The site on 7,8-dihydroneopterin aldolase from Anaerobiospirillum poses a problem of mixed chemistry. Its loops and helices place nonpolar side chains beside acidic groups, a histidine and exposed backbone. A binder has to cover the greasy parts while replacing the hydrogen bonds that polar groups give up when they leave water.

Target sequence: MATVLTAATFCLAMDKILIRSLRIDTIVGICPHEREIEQPLIADITMYLPLKPCAQSGDLNLSINYADVCQQVTAFVRQKKALLLETLAEDVCQFILEQYHPQKVKLRLMKTQAVLHTEGVGVEITRTLED

The starting design is a two-helix minibinder of 74 residues: SEREEKIAELEEELEELRFAYWMTSLKLFINKKKQLAAGKDPEKVEAEYEKEKKKVKKEFKKKKKIIEDKLAAV

A model of the two together, with the target as the first chain:
């Protein structure tokens, strides 16, 4: 790990692991009907880390199990029953950084049924370990 | 220019610091996972990990502030 990352220079990775359109049925939002009825929340998760070290060594500790991320993020979001998407996005990013240790995570959370005539409305944030 | 070169050197130093911080943090995280796999007490392993993680983050922020102050002075 250290040798390959050091040899790749002193830059943050551009490589990423992608989770697109993770569907989470959850209580989320401040409106009275939102507190009573689950709605679909669509998560797009991008986790930045160098991928070559795992590819070259076979050491799974140097990568991220994206199936596990999907399962754990789903459970985390459903337990939170968040009031604000802004708060939920912060909490999910912090959860991913702590549990999976990417260099950076970008997260988009979209309510697809909240506003007619859109594909959805939501928030998108990017966070690192120093955030 | 001489100023532009100094700025570029400080920005490279900051980037190197961020990479070193991530690498050190990853080593702590991997060590935690190894200790848990070896059957050590999860509560004690997590407490030590959190202590070490806070120490590493504090040192990173101290070093980052020094570089940022130098950048502001250029």

All structures and outcomes here are computed rather than measured, with each change judged by how a model rates the predicted interface. Substitutions always refer to the binder, and each mutant is built on and compared with the best design so far.

## Mutant 1

The model says Ser25His and Glu50Gln together strengthen the interface. On the first helix, Ser25 hydrogen-bonds to target His101 through backbone, whereas the larger His25 both bonds to it and rests against target His101 and Leu129. Position 50 has no steady contact either way. The binder also shifts, moving Leu26 from target His101 to Leu62 and letting Lys57 bond to the backbone of target Asp131, so the gain may have several sources. Both substitutions are kept.

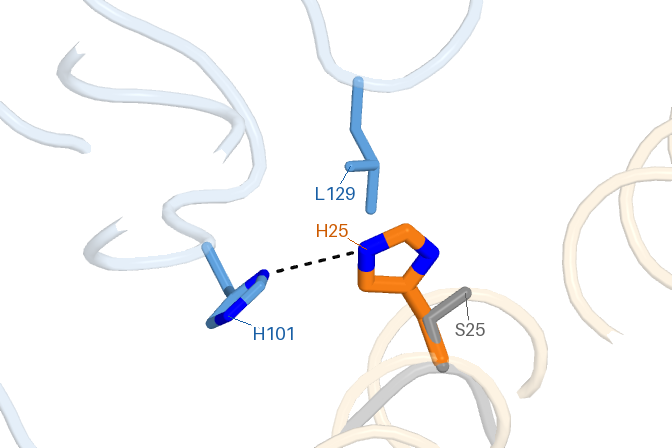
Ser25His near target His101 and Leu129, with the old binder laid onto the new pose, the old side chain gray, the new one orange and target residues blue. The close-ups each come from a single predicted structure, whose polar contacts are dashed; the discussion ignores those that don't recur across predictions.

## Mutant 2

When Glu4Val, Ala8His, His25Leu and Lys57Ile are introduced, predicted binding weakens. Leu25 still touches target His101 but loses the hydrogen bond and the contact with target Leu129, and Ile57 gives up the bond to target Asp131. Val4 and His8 make no lasting contact. The lost polar links are the likely cost, and mutant 1 stays.

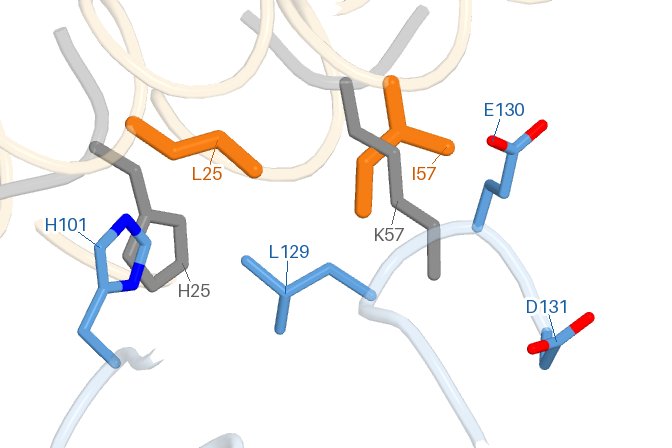
His25Leu and Lys57Ile with target His101, Leu129, Glu130 and Asp131.

## Mutant 3

The Glu4Ala, Lys6Arg and His25Thr mutant shows about the same predicted binding. Positions 4 and 6 lie off the interface. Thr25 gives up the histidine's packing but still hydrogen-bonds to target His101, and in the shifted pose Trp22 and Leu26 gain contacts with that residue, which may compensate. Nothing is carried forward.

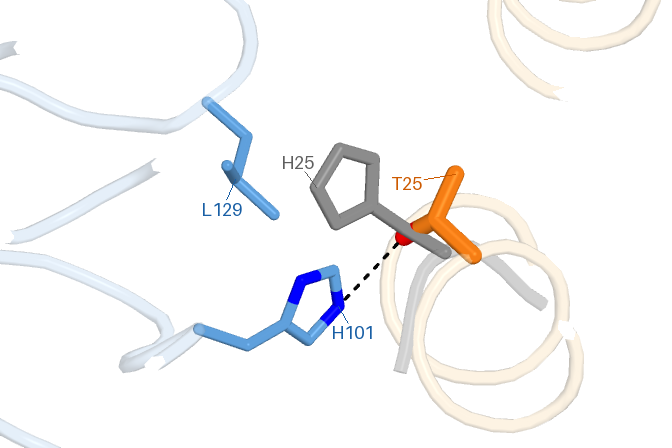
His25Thr near target His101 and Leu129, with the old binder laid onto the new pose.

## Mutant 4

According to the model, Glu4Gln, Arg18Lys and Lys57Arg weaken the interface. Lys18 lies against target Glu130 without arginine's salt bridge, and His25 loses its bond to target His101 as the binder moves. Arg57 adds a bond to the backbone of target Leu129, apparently too little in return, while Gln4 stays clear. The mutant is dropped.

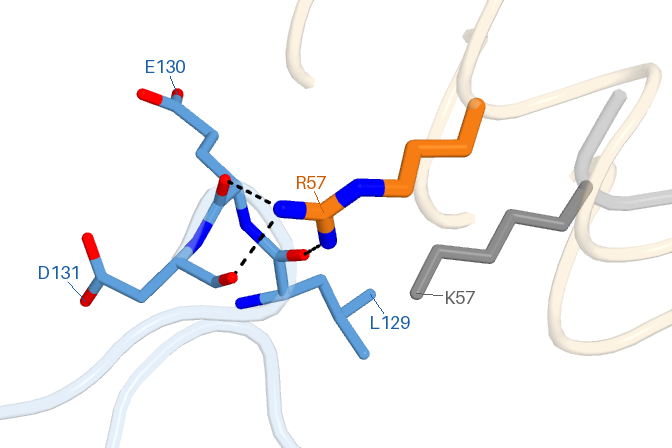
Lys57Arg with target Leu129, Glu130 and Asp131.

## Mutant 5

With Tyr21Phe and Lys55Ala introduced, computed binding is essentially unchanged. Phe21 keeps the ring against target Leu129 and also meets Glu130, suggesting that the hydroxyl is dispensable. Position 55 does not engage the target. Mutant 1 remains the best design so far.

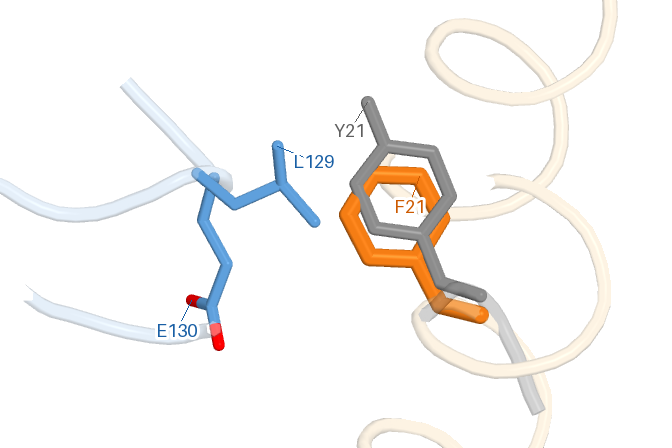
Tyr21Phe beside target Leu129 and Glu130.

## Mutant 6

The Glu5Arg, Arg18Tyr and Phe60Leu mutant shows poorer predicted binding. In an altered pose, Tyr18 reaches target Cys11 and Leu12 and hydrogen-bonds to Glu130, but a neutral phenol cannot form a salt bridge. Leu60 retains the contact with target Glu130, and Arg5 has no steady partner. The missing charge pair is a plausible cause, and the set is discarded.

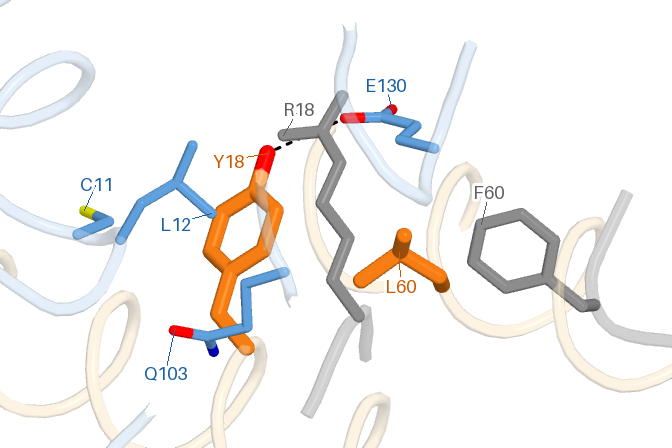
Arg18Tyr and Phe60Leu with target Cys11, Leu12, Gln103 and Glu130.

## Mutant 7

The model says Phe19Tyr, His25Thr and Phe29Leu strengthen the interface. Tyr19 stays on target Pro50 but leaves Pro53. Thr25 bonds to target His101, Leu29 rests against it, and Trp22 and Leu26 gain backbone hydrogen bonds to it. Smaller side chains may let the helix settle around this histidine, though no substitution is isolated and Thr25 brings no gain in mutant 3. This becomes the best design so far.

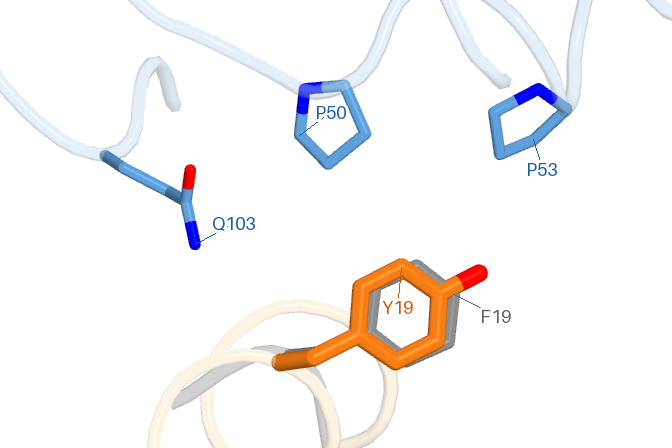
Phe19Tyr near target Pro50, Pro53 and Gln103.

## Mutant 8

When Glu5Asp, Arg18Ala, Leu29Lys and Lys57Gln are introduced, modelled binding weakens. Ala18 cannot pair with target Glu130, Gln57 lets go of target Asp131, and the binder shifts. Lys29 adds a bond to the backbone of target Glu98, and Asp5 makes no contact. A looser hold on the target's acidic tail probably contributes, and mutant 7 stays.

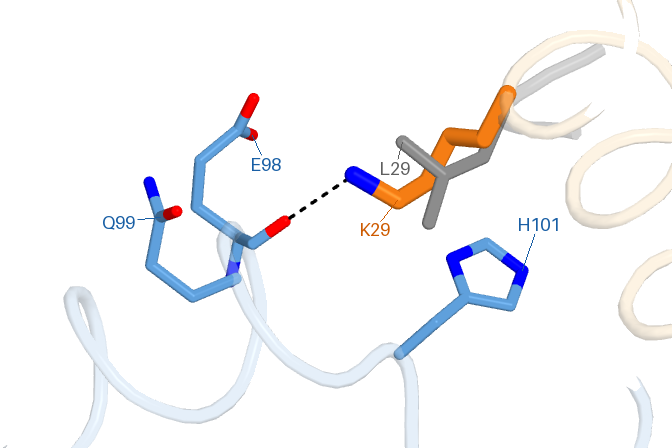
Leu29Lys with target Glu98, Gln99 and His101.

## Mutant 9

The Arg18Gln, Trp22Lys and Leu26Phe mutant shows far poorer predicted binding. The model cannot place it reliably, so only the old contacts offer clues. Trp22 covers target Leu49, Pro50 and Gln103 and bonds to the His101 backbone, a role that a flexible lysine is unlikely to fill. Gln18 removes the charge facing target Glu130, and Phe26 may crowd target Leu62 and His101. None is kept.

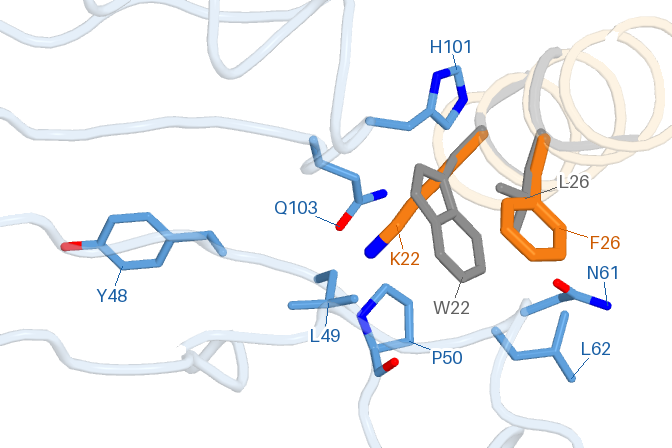
Trp22Lys and Leu26Phe laid onto the earlier design's pose, near target Leu49, Pro50, Leu62, His101 and Gln103.

## Mutant 10

In the model, Leu29Lys and Phe60Asn weaken the interface. Lys29 stays against target His101 and adds a bond to the Gln99 backbone. Asn60 only grazes target Glu130, and the Arg18 salt bridge to that residue disappears. The phenyl ring may help position the glutamate, although a cost from Lys29 cannot be excluded. Both are dropped.

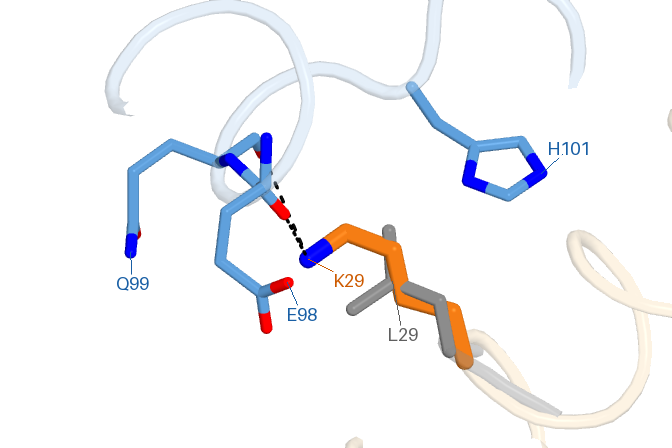
Leu29Lys beside target Glu98, Gln99 and His101.

## Mutant 11

When Tyr19Arg, Trp22Glu, Lys57Tyr and Lys64Tyr are introduced, predicted binding falls sharply. No trustworthy pose emerges. Charges replace the rings that cover target Pro50, while neutral rings replace the lysines that hold target Asp131 and Glu130. Either mismatch could be responsible, and mutant 7 remains the best design so far.

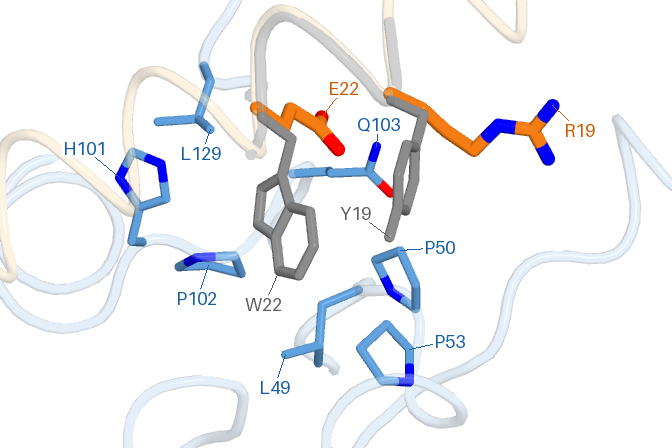
Trp22Glu and Tyr19Arg laid onto the earlier design's pose, near target Leu49, Pro50, Pro53 and His101.

## Mutant 12

The Glu5Asp, Ala8Gln, Leu26Arg and Leu29Ile mutant shows much poorer computed binding. Its placement is uncertain, but positions 5 and 8 start outside the interface, whereas Leu26 sits against target Leu62 and His101. Burying arginine there is probably costly, and branched Ile29 may also fit target His101 less well. The mutant is set aside.

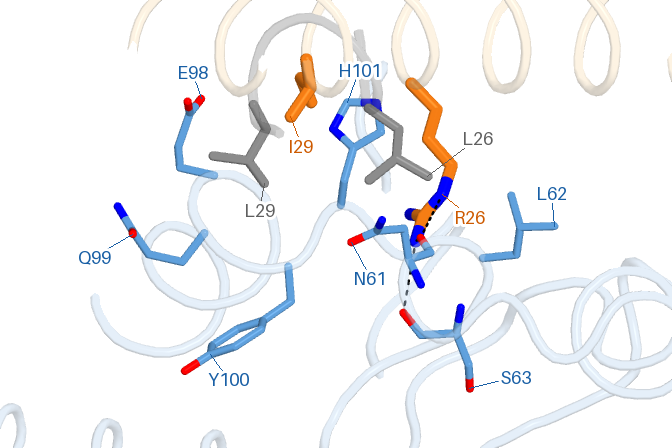
Leu26Arg and Leu29Ile with target Asn61, Leu62, Gln99 and His101.

## Mutant 13

The model says Glu16Lys, Tyr21Phe and Val74Ala leave the interface about as strong as before. Phe21 meets target Leu129 and Glu130 just as tyrosine does, and positions 16 and 74 have no stable contact. Binder Lys61 loses its bond to the backbone of target Glu130 at no evident cost. These are not adopted.

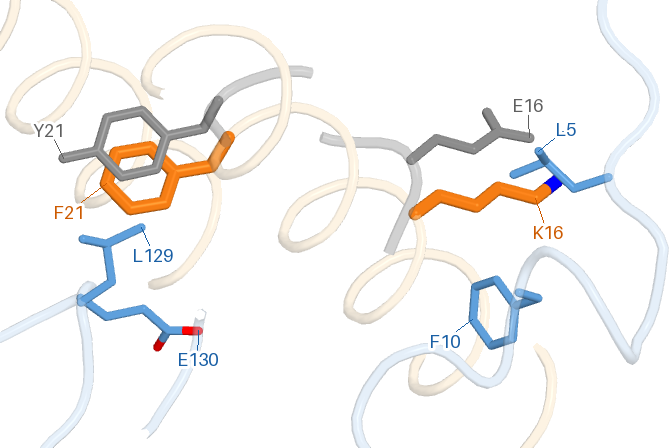
Tyr21Phe and Glu16Lys with target Leu5, Phe10, Leu129 and Glu130.

## Mutant 14

With Ile7Thr, Tyr21Phe, Lys33Arg and Glu68Leu introduced, predicted binding improves. Lys33 only brushes target Gln99, whereas the longer Arg33 hydrogen-bonds to its backbone. Phe21 keeps the same partners, and positions 7 and 68 lie off the interface. The new bond is a plausible explanation, but Arg33 is not tested alone. All four enter the best design so far.

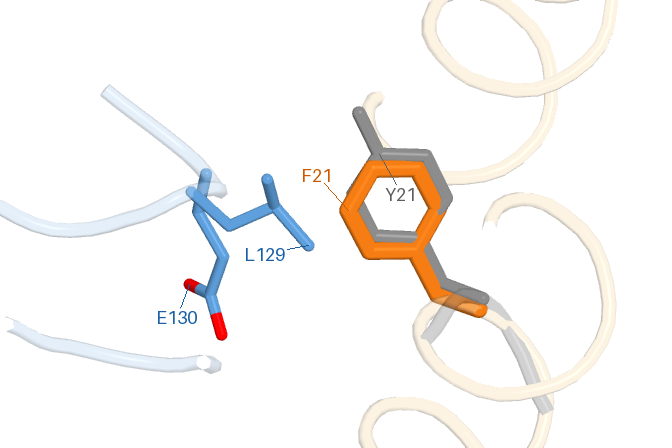
Tyr21Phe near target Leu129 and Glu130.

## Mutant 15

The Glu11Phe, Glu12Asp and Leu29Trp mutant shows far poorer modelled binding. Trp29 reaches target Tyr100 as well as His101, but Arg33 loses its bond to target Gln99, and the Trp22 backbone its bond to target His101. Phe11 merely skims target Phe10, and Asp12 has no partner. The bulky indole may disturb its neighbours, though the contacts hardly explain so large a drop. Mutant 14 stays.

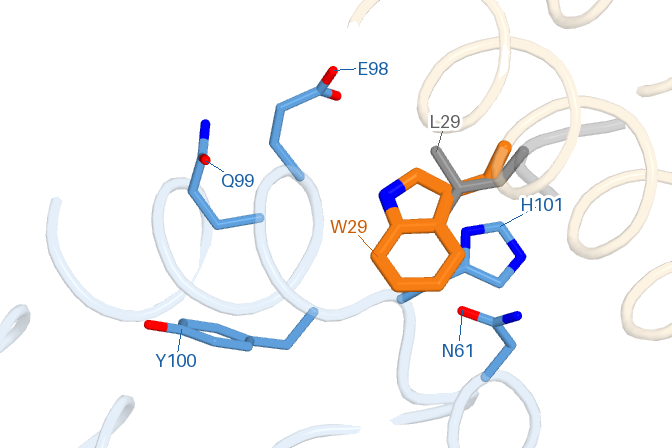
Leu29Trp with target Gln99, Tyr100 and His101.

## Mutant 16

The model says Glu12Ile, Arg18Lys and Val45Ile weaken the interface. Ile12 gains contact with target Leu5, and Ile45 stays clear. As in mutant 4, Lys18 loses the salt bridge to target Glu130, suggesting that arginine's reach and forked end matter beyond its charge. The substitutions are not kept.

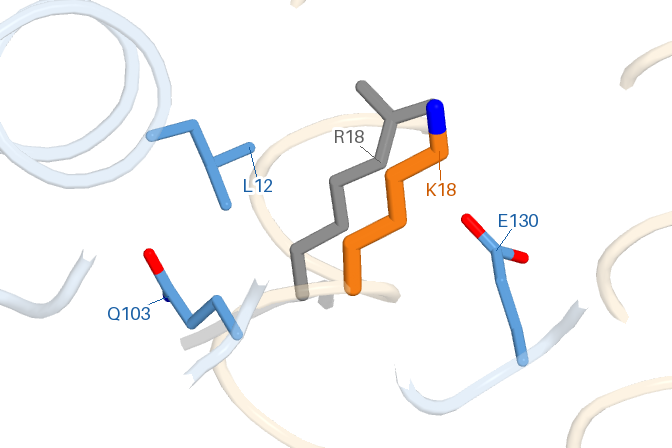
Arg18Lys near target Leu12, Gln103 and Glu130.

## The resulting design

Mutant 14 is the overall best, with far better predicted binding than the start. It carries Ile7Thr, Phe19Tyr, Tyr21Phe, Ser25Thr, Phe29Leu, Lys33Arg, Glu50Gln and Glu68Leu.

Final sequence: SEREEKTAELEEELEELRYAFWMTTLKLLINKRKQLAAGKDPEKVEAEYQKEKKKVKKEFKKKKKIILDKLAAV

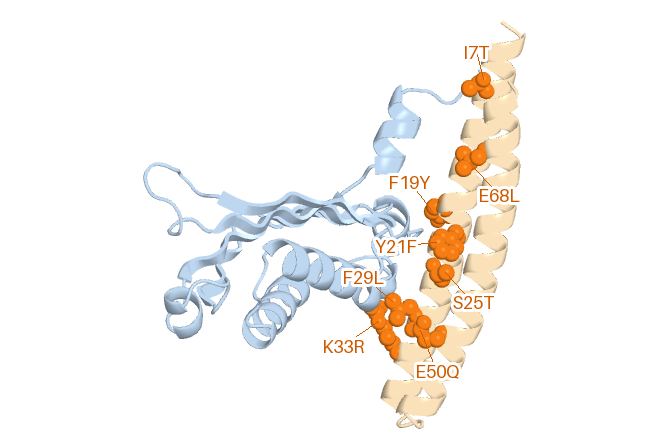
The final complex, with the target pale blue, the binder pale orange and side chains that differ from the start as orange spheres.

The predictions favor a first helix fitted closely around target His101. That means tryptophan at binder position 22, a hydrogen-bonding residue such as threonine or histidine at 25, and leucines at 26 and 29. Aromatic rings at 19 and 21 cover target Pro50 and Leu129, respectively, and arginine at 33 reaches the backbone of target Gln99.

At the target's acidic tail, they favor arginine at 18, supported by Phe60 and lysines at 57 and 64. Binder Gln50 and Lys53 also engage target Glu98 in the final model, with binder Glu46 a like charge nearby, but their separate effects are untested.

The changes to avoid, all inferred from combined substitutions, are charge at 22 or 26, tryptophan or lysine at 29, nonpolar replacements at 25 and 57, smaller residues at 60, and any loss of Arg18, even to lysine.